# A nanobody against a bacterial DUF3892 protein

The surface this nanobody covered was a patch of strands and neighbouring loops on a bacterial DUF3892 domain-containing protein, offering both backbone groups and hydrophobic side chains.

Target sequence: MADRPVRQTGKDRDGDITSLADEGQRWSPIPKWRAIQDIENGSHTYYVPWLSGRTEIRVITTATGAKHLRTDRDATTRNNLEDLPNP

Starting nanobody: QVQLQESGGGLVQAGGSLKLSCTASGLTFSRVDMGWFRQIARKKREFVASISSSGSITNYLDSVKGRFIISRDDAKNTLYLQMNSLKPEDTAVYYCAAESVSGGGEYFNLSYYWGQGTQVTVSS

Co-folded model of the target and the binder:
């Protein structure tokens, strides 16, 4: 199981996260569907290496079964990955 | 242009102390998380300490905890690392880092601005 730092994300027009990346790494970039598969399989973990403390990237499943990626940086449970502009 | 300049490195005997400084320009210092990293030859750059933009949150590498103290002076745009009880294992080039995030929120292009480093050598 490889632990992968994420320093960039991609987004679509609706603001949904479409990819995780860490420029310069062989695994990077990776599409969202593959990152979700990796996390759910236990093949890899993904995290954001903030100086203030790393946060894990997790899969969230909605009531309709839709999946998205989220981090724990904000202890008040804001989903910051979904709010980012495309690079 | 963001520039970070370290100073205060040098040669010191084991058990001694040094205080590193890092002066920053080209950024709004009071809004930036800052940190220190170190690099021993042939190894990856290693996290040493960080301090949040407010100064209220600090983190330390376990092996330096209790010996090193990170602090910041926003009026002088300067980051400090007080290094006490130095050991030969602390010998490294020490780098100042400033967290850079574009895009806001969780996305992001997270990168660091780096200084050029200052050598710390601890002799036994």
């Amino acid at each position: 199981m490889a632990d992968r730092p994420v320093r960039q994300t991609g987004k679509d027009r609706d603001g949904d996260i479409t990819s995780l990346a860490d420029e310069g790494q062989r695994w990077s970039p990776i599409p969202k569907w593959r990152a979700i598969q990796d996390i759910e399989n236990g093949s890899h973990t993904y995290y954001v290496p903030w100086l203030s403390g790393r946060t894990e990237i997790r899969v969230i499943t909605t009531a309709t079964g839709a999946k998205h990626l989220r981090t724990d940086r904000d202890a008040t449970t804001r989903n910051n990955l979904e709010d980012l502009p495309n690079p | 242009q963001v520039q970070l300049q370290e100073s205060g490195g040098g040669l010191v005997q084991a058990g001694g102390s040094l205080k590193l400084s890092c002066t920053a320009s080209g950024l709004t210092f009071s809004r930036v998380d800052m940190g220190w990293f170190r690099q021993i030859a042939r190894k990856k750059r290693e996290f040493v300490a960080s301090i949040s933009s407010s100064g209220s949150i600090t983190n330390y590498l376990d092996s330096v905890k209790g010996r090193f103290i990170i602090s910041r002076d926003d009026a002088k745009n300067t980051l400090y690392l007080q290094m006490n009880s130095l050991k030969p294992e602390d010998t490294a080039v020490y780098y100042c880092a400033a967290e850079s995030v574009s895009g806001g929120g969780e996305y992001f292009n997270l990168s660091y601005y780096w200084g050029q480093g200052t050598q710390v050598t601890v002799s036994s």

All structures and binding effects described here were computed, and none was measured. Numbering runs sequentially along each chain rather than following an antibody scheme. Each round mutated the best binder so far, called the incumbent, and only winning mutations were carried forward.

## Round 1: G35A+V101Q+Y112K

In CDR3, binder Y112 hydrogen-bonded to the target's P49 backbone and leaned on its L51. G35 and V101 grazed target L51 and W50, respectively. In predicted binding, these mutations made the binder far inferior to the incumbent. No reliable pose emerged. Lysine may have replaced the aromatic ring poorly, but its effect was not isolated.

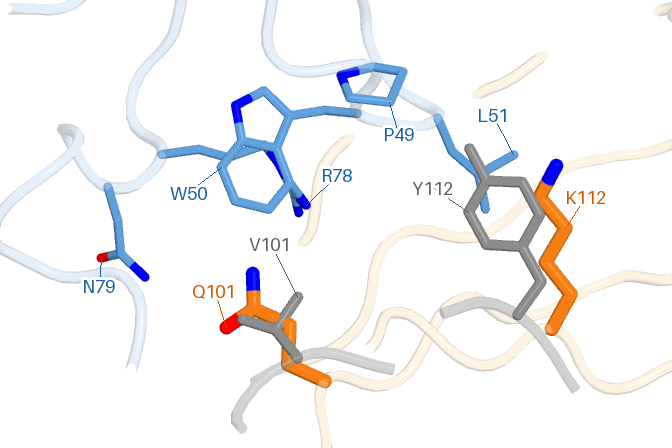
Y112K and V101Q, old side chains gray and new ones orange, with target P49, W50 and L51 in blue. Throughout, dashed lines are the polar contacts of just the one model drawn; the description keeps to bonds found in a majority of the models.

## Round 2: D33N+G35Y+V101L

In CDR1, D33 touched target L51 and formed a salt bridge with target R73, while G35 and V101 made only glancing contact. The variant was flagged as probably looser than the incumbent. Its placement was uncertain, leaving the lost charge as just one possible cause.

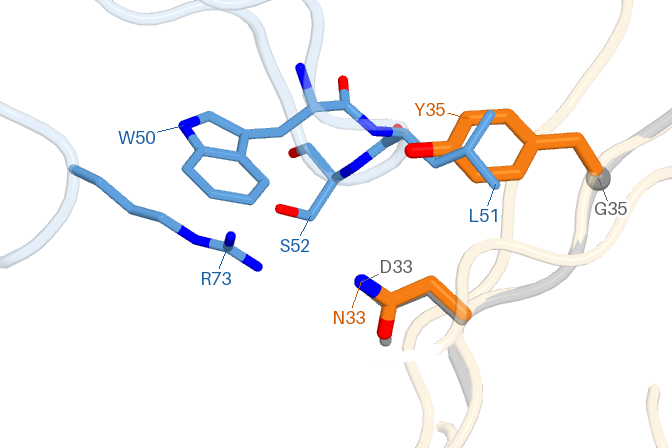
G35Y and D33N overlaid on the earlier pose, with target L51 and R73.

## Round 3: S50L

Binder S50, in CDR2, rested against target L51 and hydrogen-bonded to its backbone. Once S50L was made, the modelled interaction was undermined. No convincing pose remained, perhaps because leucine is bulkier and lacks serine's hydroxyl.

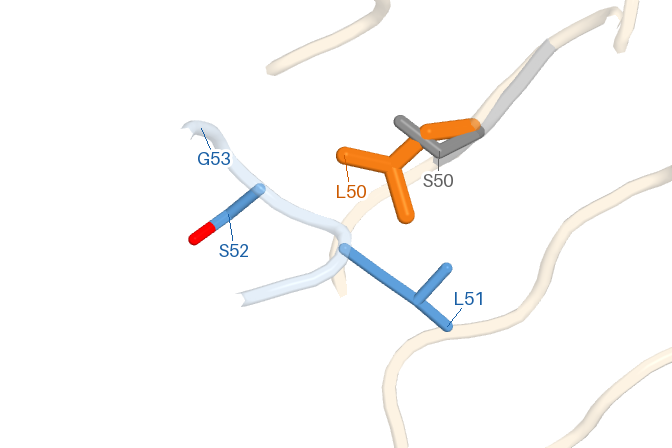
S50L overlaid on the earlier pose, with target L51 and S52.

## Round 4: Y112H

This mutation replaced the tyrosine contacting target P49 and L51. The computed binding call was a loss. The pose was unresolved, but the shorter histidine plausibly could not reproduce tyrosine's hydrogen bond.

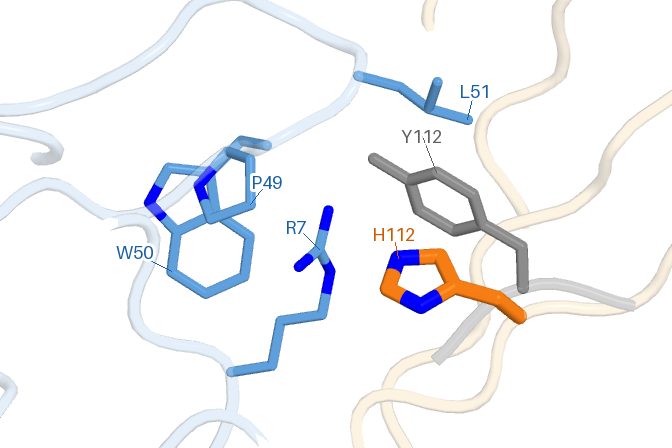
Y112H overlaid on the earlier pose, with target P49 and L51.

## Round 5: D33N+I57W+E99Q

Binder D33 and E99 each touched target L51 and paired with target R73, and E99 also hydrogen-bonded to the L51 backbone. I57 brushed target S52. The variant was predicted to be inferior to the incumbent. It could not be placed reliably, possibly because neutral amides cannot form salt bridges.

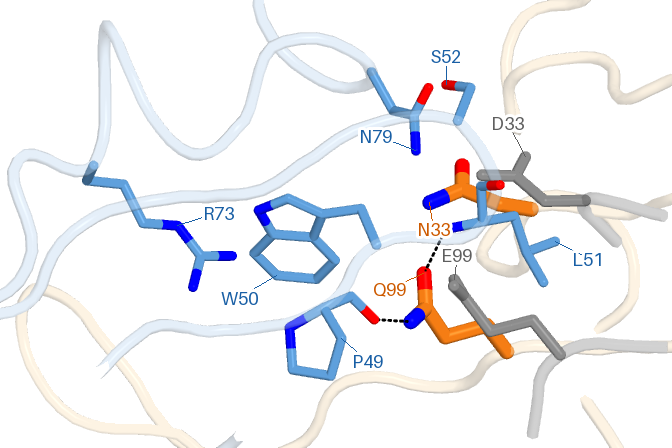
E99Q and D33N, with target L51 and R73.

## Round 6: G105H+F108Q+L110F

In CDR3, G105 had no steady partner, whereas F108 nestled against target R7, V48, W50 and L84. L110 touched target R7, P49 and W50 and shared a backbone hydrogen bond with R7. The prediction flagged this set as probably much looser than the incumbent. No dependable pose emerged. Disturbed hydrophobic packing was a likely contributor.

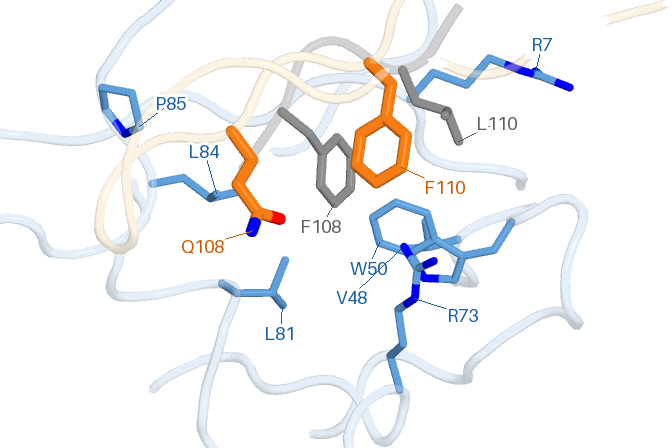
F108Q and L110F overlaid on the earlier pose, with target R7, V48 and W50.

## Round 7: G35Y+Y107I+Y112H

Binder G35 barely reached target L51, Y107 lay against target Q8, and Y112 contacted target P49 and L51. Once these mutations were made, the modelled interaction was strengthened, giving a new incumbent.

The pose shifted. Y35 packed against target L51 and S52, I107 grazed target T9 and G10, and H112 kept the L51 contact without the P49 bond. Binder E99 gained target W50 and framework W114 gained target L51, while binder S50 and N59 lost their hold on that loop.

G35Y and Y112H had each appeared in a losing design, so context seemed to matter. Together, the mutations may have allowed better packing around target L51.

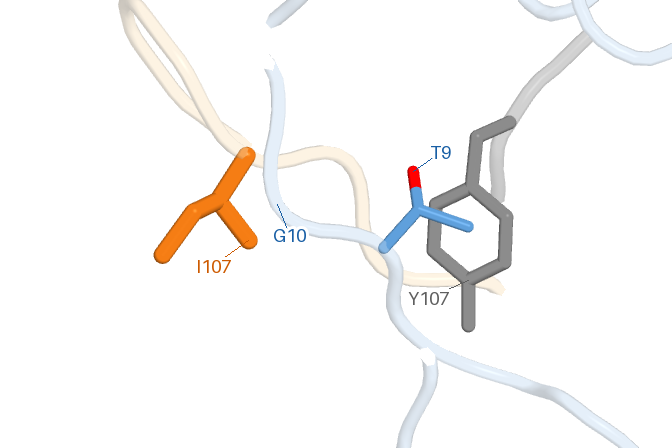
Y107I, with the old binder overlaid on the new pose beside target T9 and G10.

## Round 8: G103S

G103, in CDR3, had no lasting target contact. The computed binding call was a gain, and G103S was kept. Serine found no steady partner either, so the contacts did not explain the result.

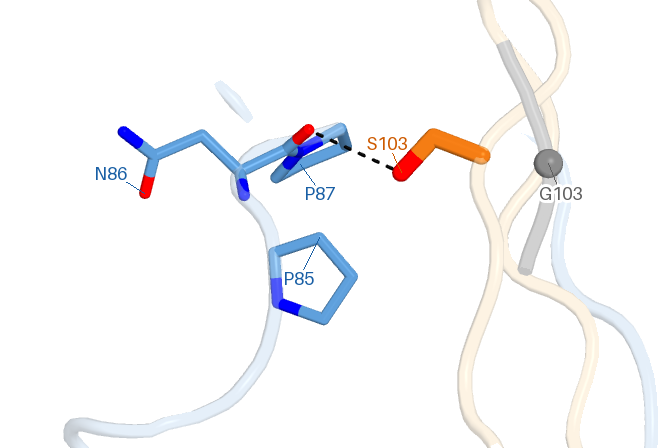
G103S, with target P85, N86 and P87.

## Round 9: S53Q+N59K+F108T

Binder S53 brushed target D83, and N59 had no steady partner. F108 now packed against target T9 and W50, with a backbone hydrogen bond to T9. In predicted binding, the variant was inferior to the incumbent. In a shifted pose, Q53 grazed target R78 and K59 met target T76. T108 retained only the backbone bond, suggesting that the ring's packing was missed.

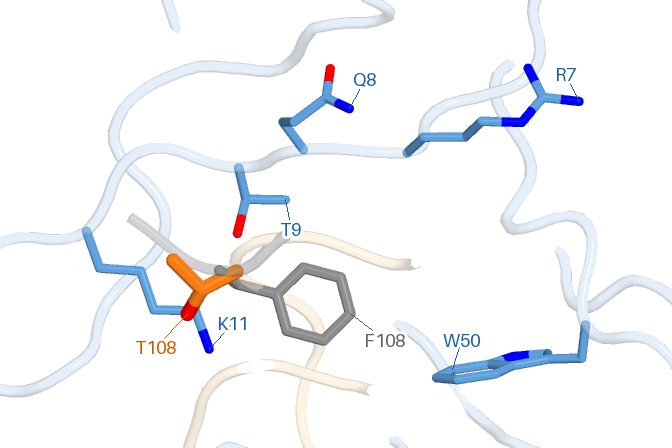
F108T, with target T9 and W50.

## Round 10: D33F+G105Y+N109D

Binder D33 now formed a salt bridge with target R78, G105 lacked a steady contact, and N109 packed against and hydrogen-bonded to target Q8. The prediction flagged the variant as probably far looser. F33 had no stable partner, D109 kept the Q8 contacts, Y105 reached target P87, and F108 gained target L84. Losing the salt bridge may have outweighed the added packing.

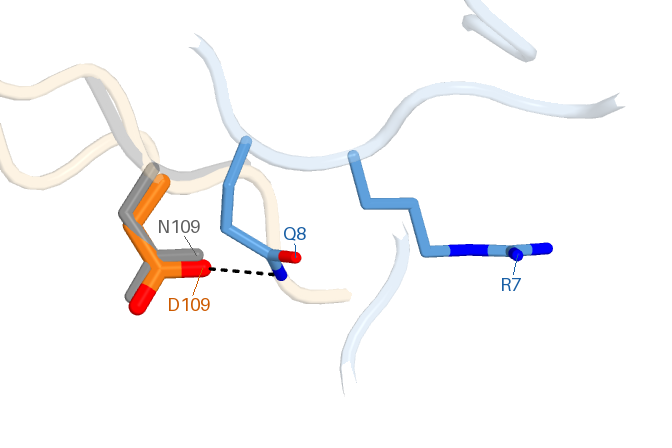
N109D, with target R7 and Q8.

## Round 11: Y35K+G105S+N109L

Binder Y35 covered target L51 and S52, N109 engaged target Q8, and G105 remained unengaged. With these mutations, the modelled interaction was severely undermined. No pose could be trusted. Losing the aromatic ring or the hydrogen-bonding amide could have contributed.

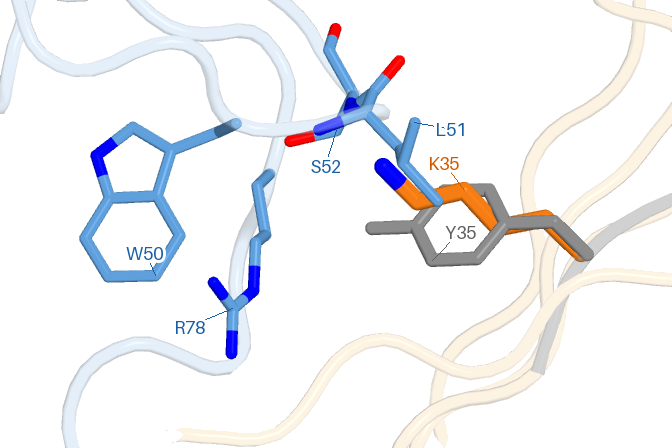
Y35K overlaid on the earlier pose, with target L51 and S52.

## Round 12: S53G+E106L+H112L

Binder S53 skimmed target D83, E106 packed against target K11 and paired with its backbone, and H112 rested on target L51. The computed binding call was a large loss. Without a credible pose, the cause stayed unclear.

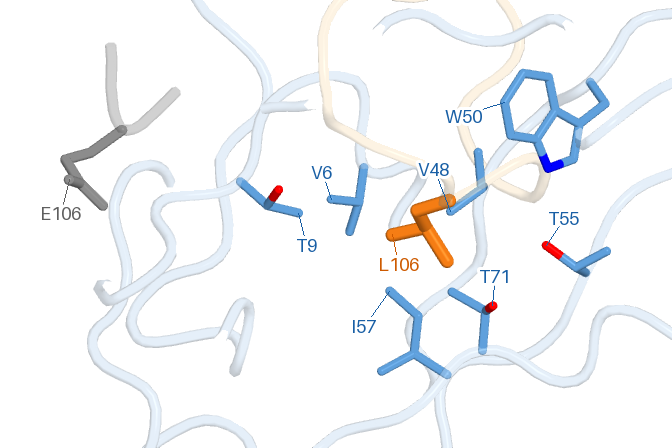
E106L overlaid on the earlier pose, with target T9, V48 and W50.

## Round 13: F108Y

The ring of binder F108 lay against target T9 and W50. Adding a hydroxyl was predicted to make the binder inferior to the incumbent. The pose moved, and Y108 kept the T9 backbone bond but packed against target K11 instead. The more polar ring may have suited the spot beside W50 less well.

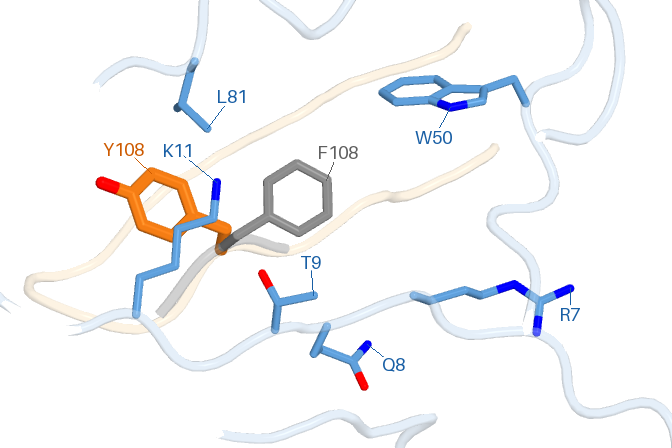
F108Y, with target T9, K11 and W50.

## Round 14: I57T+V101F+H112F

Binder I57, V101 and H112 sat against target N80, W50 and L51, respectively. The prediction flagged this set as probably much looser than the incumbent. Placement was uncertain, though the larger side chains might have crowded the target loop.

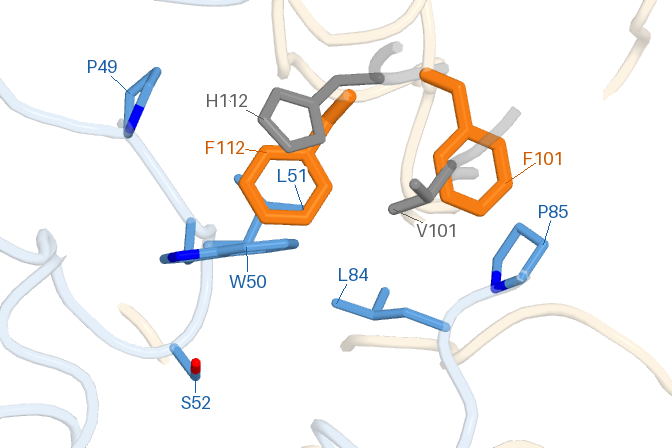
V101F and H112F overlaid on the earlier pose, with target W50 and L51.

## Round 15: E99K+E106Y+N109S

Binder E99 touched target W50 and L51, hydrogen-bonded to the L51 backbone and paired with target R78. E106 and N109 engaged target K11 and Q8, respectively. Once they were replaced, the modelled interaction was greatly weakened. No reliable pose remained. Putting a positive charge near R78 was one plausible cause.

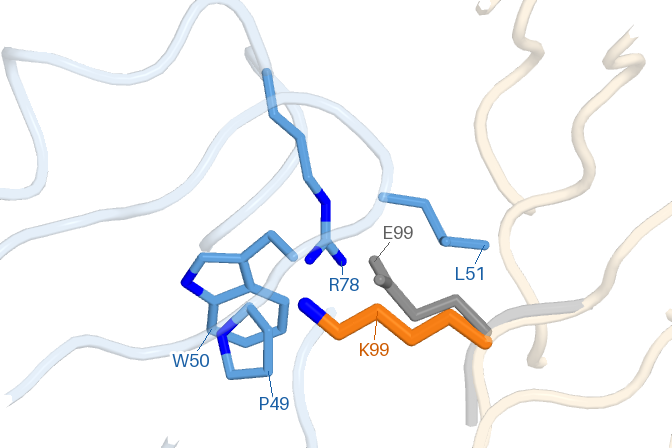
E99K overlaid on the earlier pose, with target L51 and R78.

## Round 16: V32N+E106N+F108W

V32, in CDR1, had no steady contact. E106 engaged target K11, and F108 engaged target T9 and W50. The computed binding call was a gain, making this the incumbent. The pose shifted, and W108 packed against target R7, Q8 and W50 while keeping the T9 backbone bond. N106 kept only its K11 backbone bond, and N32 stayed unengaged. Tryptophan's broader ring may have bridged strand and loop better, though this round alone could not assign credit.

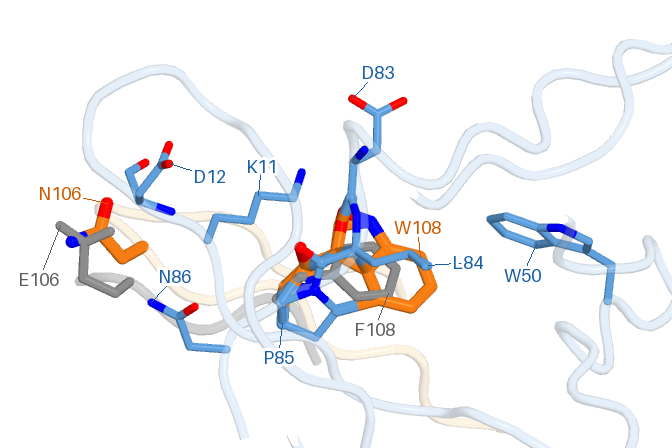
F108W and E106N, with target K11 and W50.

## Round 17: W108F

This reversal removed the tryptophan spanning target R7, Q8 and W50. In predicted binding, the variant was inferior to the incumbent. F108 kept target R7, Q8 and the T9 bond, but touched target L84 instead of W50. This isolated a benefit of tryptophan, probably its hold on W50.

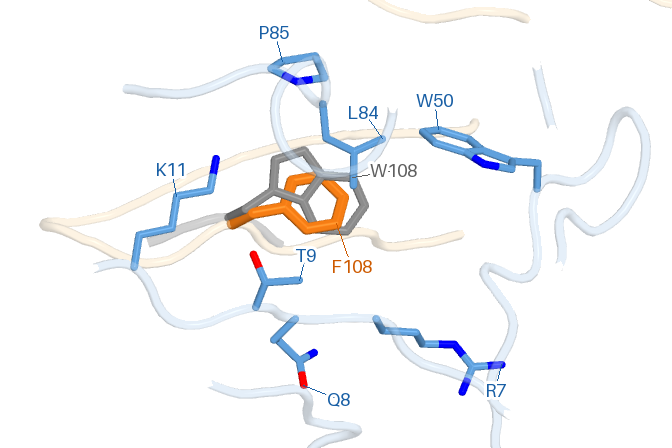
W108F, with target R7, Q8, W50 and L84.

## Round 18: D33A+S50L+N109S

Binder D33 now only grazed target R78, S50 had no steady partner, and N109 still hydrogen-bonded to target Q8. The prediction flagged the variant as probably far looser. No convincing pose emerged. Serine may have been too short to reach Q8, but the other mutations could also have mattered.

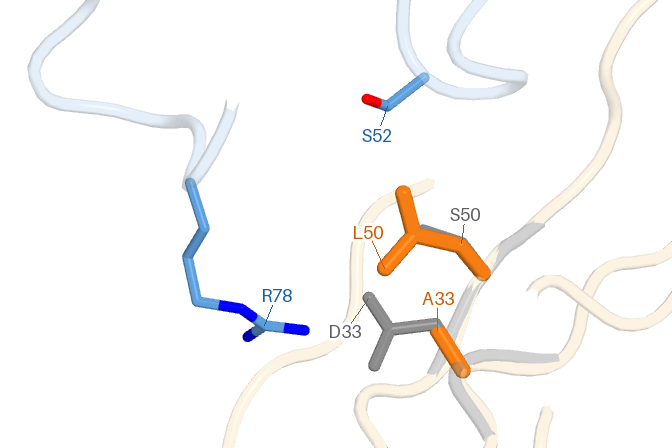
D33A and S50L overlaid on the earlier pose, with target S52 and R78.

## The final design

The best design came from round 16 and carried V32N+G35Y+G103S+E106N+Y107I+F108W+Y112H. It was predicted to bind far better than the start, with moderate confidence in its modelled interface.

Final sequence: QVQLQESGGGLVQAGGSLKLSCTASGLTFSRNDMYWFRQIARKKREFVASISSSGSITNYLDSVKGRFIISRDDAKNTLYLQMNSLKPEDTAVYYCAAESVSSGGNIWNLSHYWGQGTQVTVSS

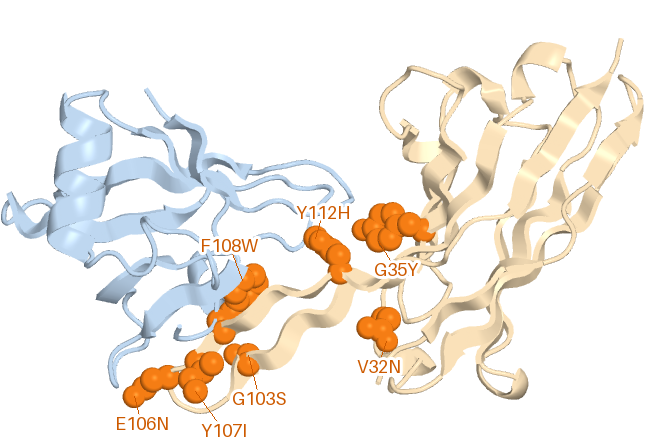
The final complex, target pale blue and binder pale orange, with side chains that differ from the start as orange spheres.

## What this target wants

The predictions favored enclosing target L51 with the rings of binder Y35, F37, H112 and W114, while E99 hydrogen-bonded to its backbone. Target W50 was covered by binder E99, a compact V101, L110 and W108. Position 108 gave the clearest preference: tryptophan beat phenylalanine, which in an earlier background beat tyrosine.

Along the target strand, the favored CDR3 paired the backbones of N106, W108 and L110 with target K11, T9 and R7, respectively, while N109 hydrogen-bonded to target Q8. Serine was preferred at binder position 103 despite making no steady contact.

The predictions disfavored S50L or Y112H alone in the starting design. They also disfavored every combination that removed the acids at binder positions 33 or 99, enlarged V101 or replaced N109, although those warnings rested on grouped mutations and could not be pinned on any single residue.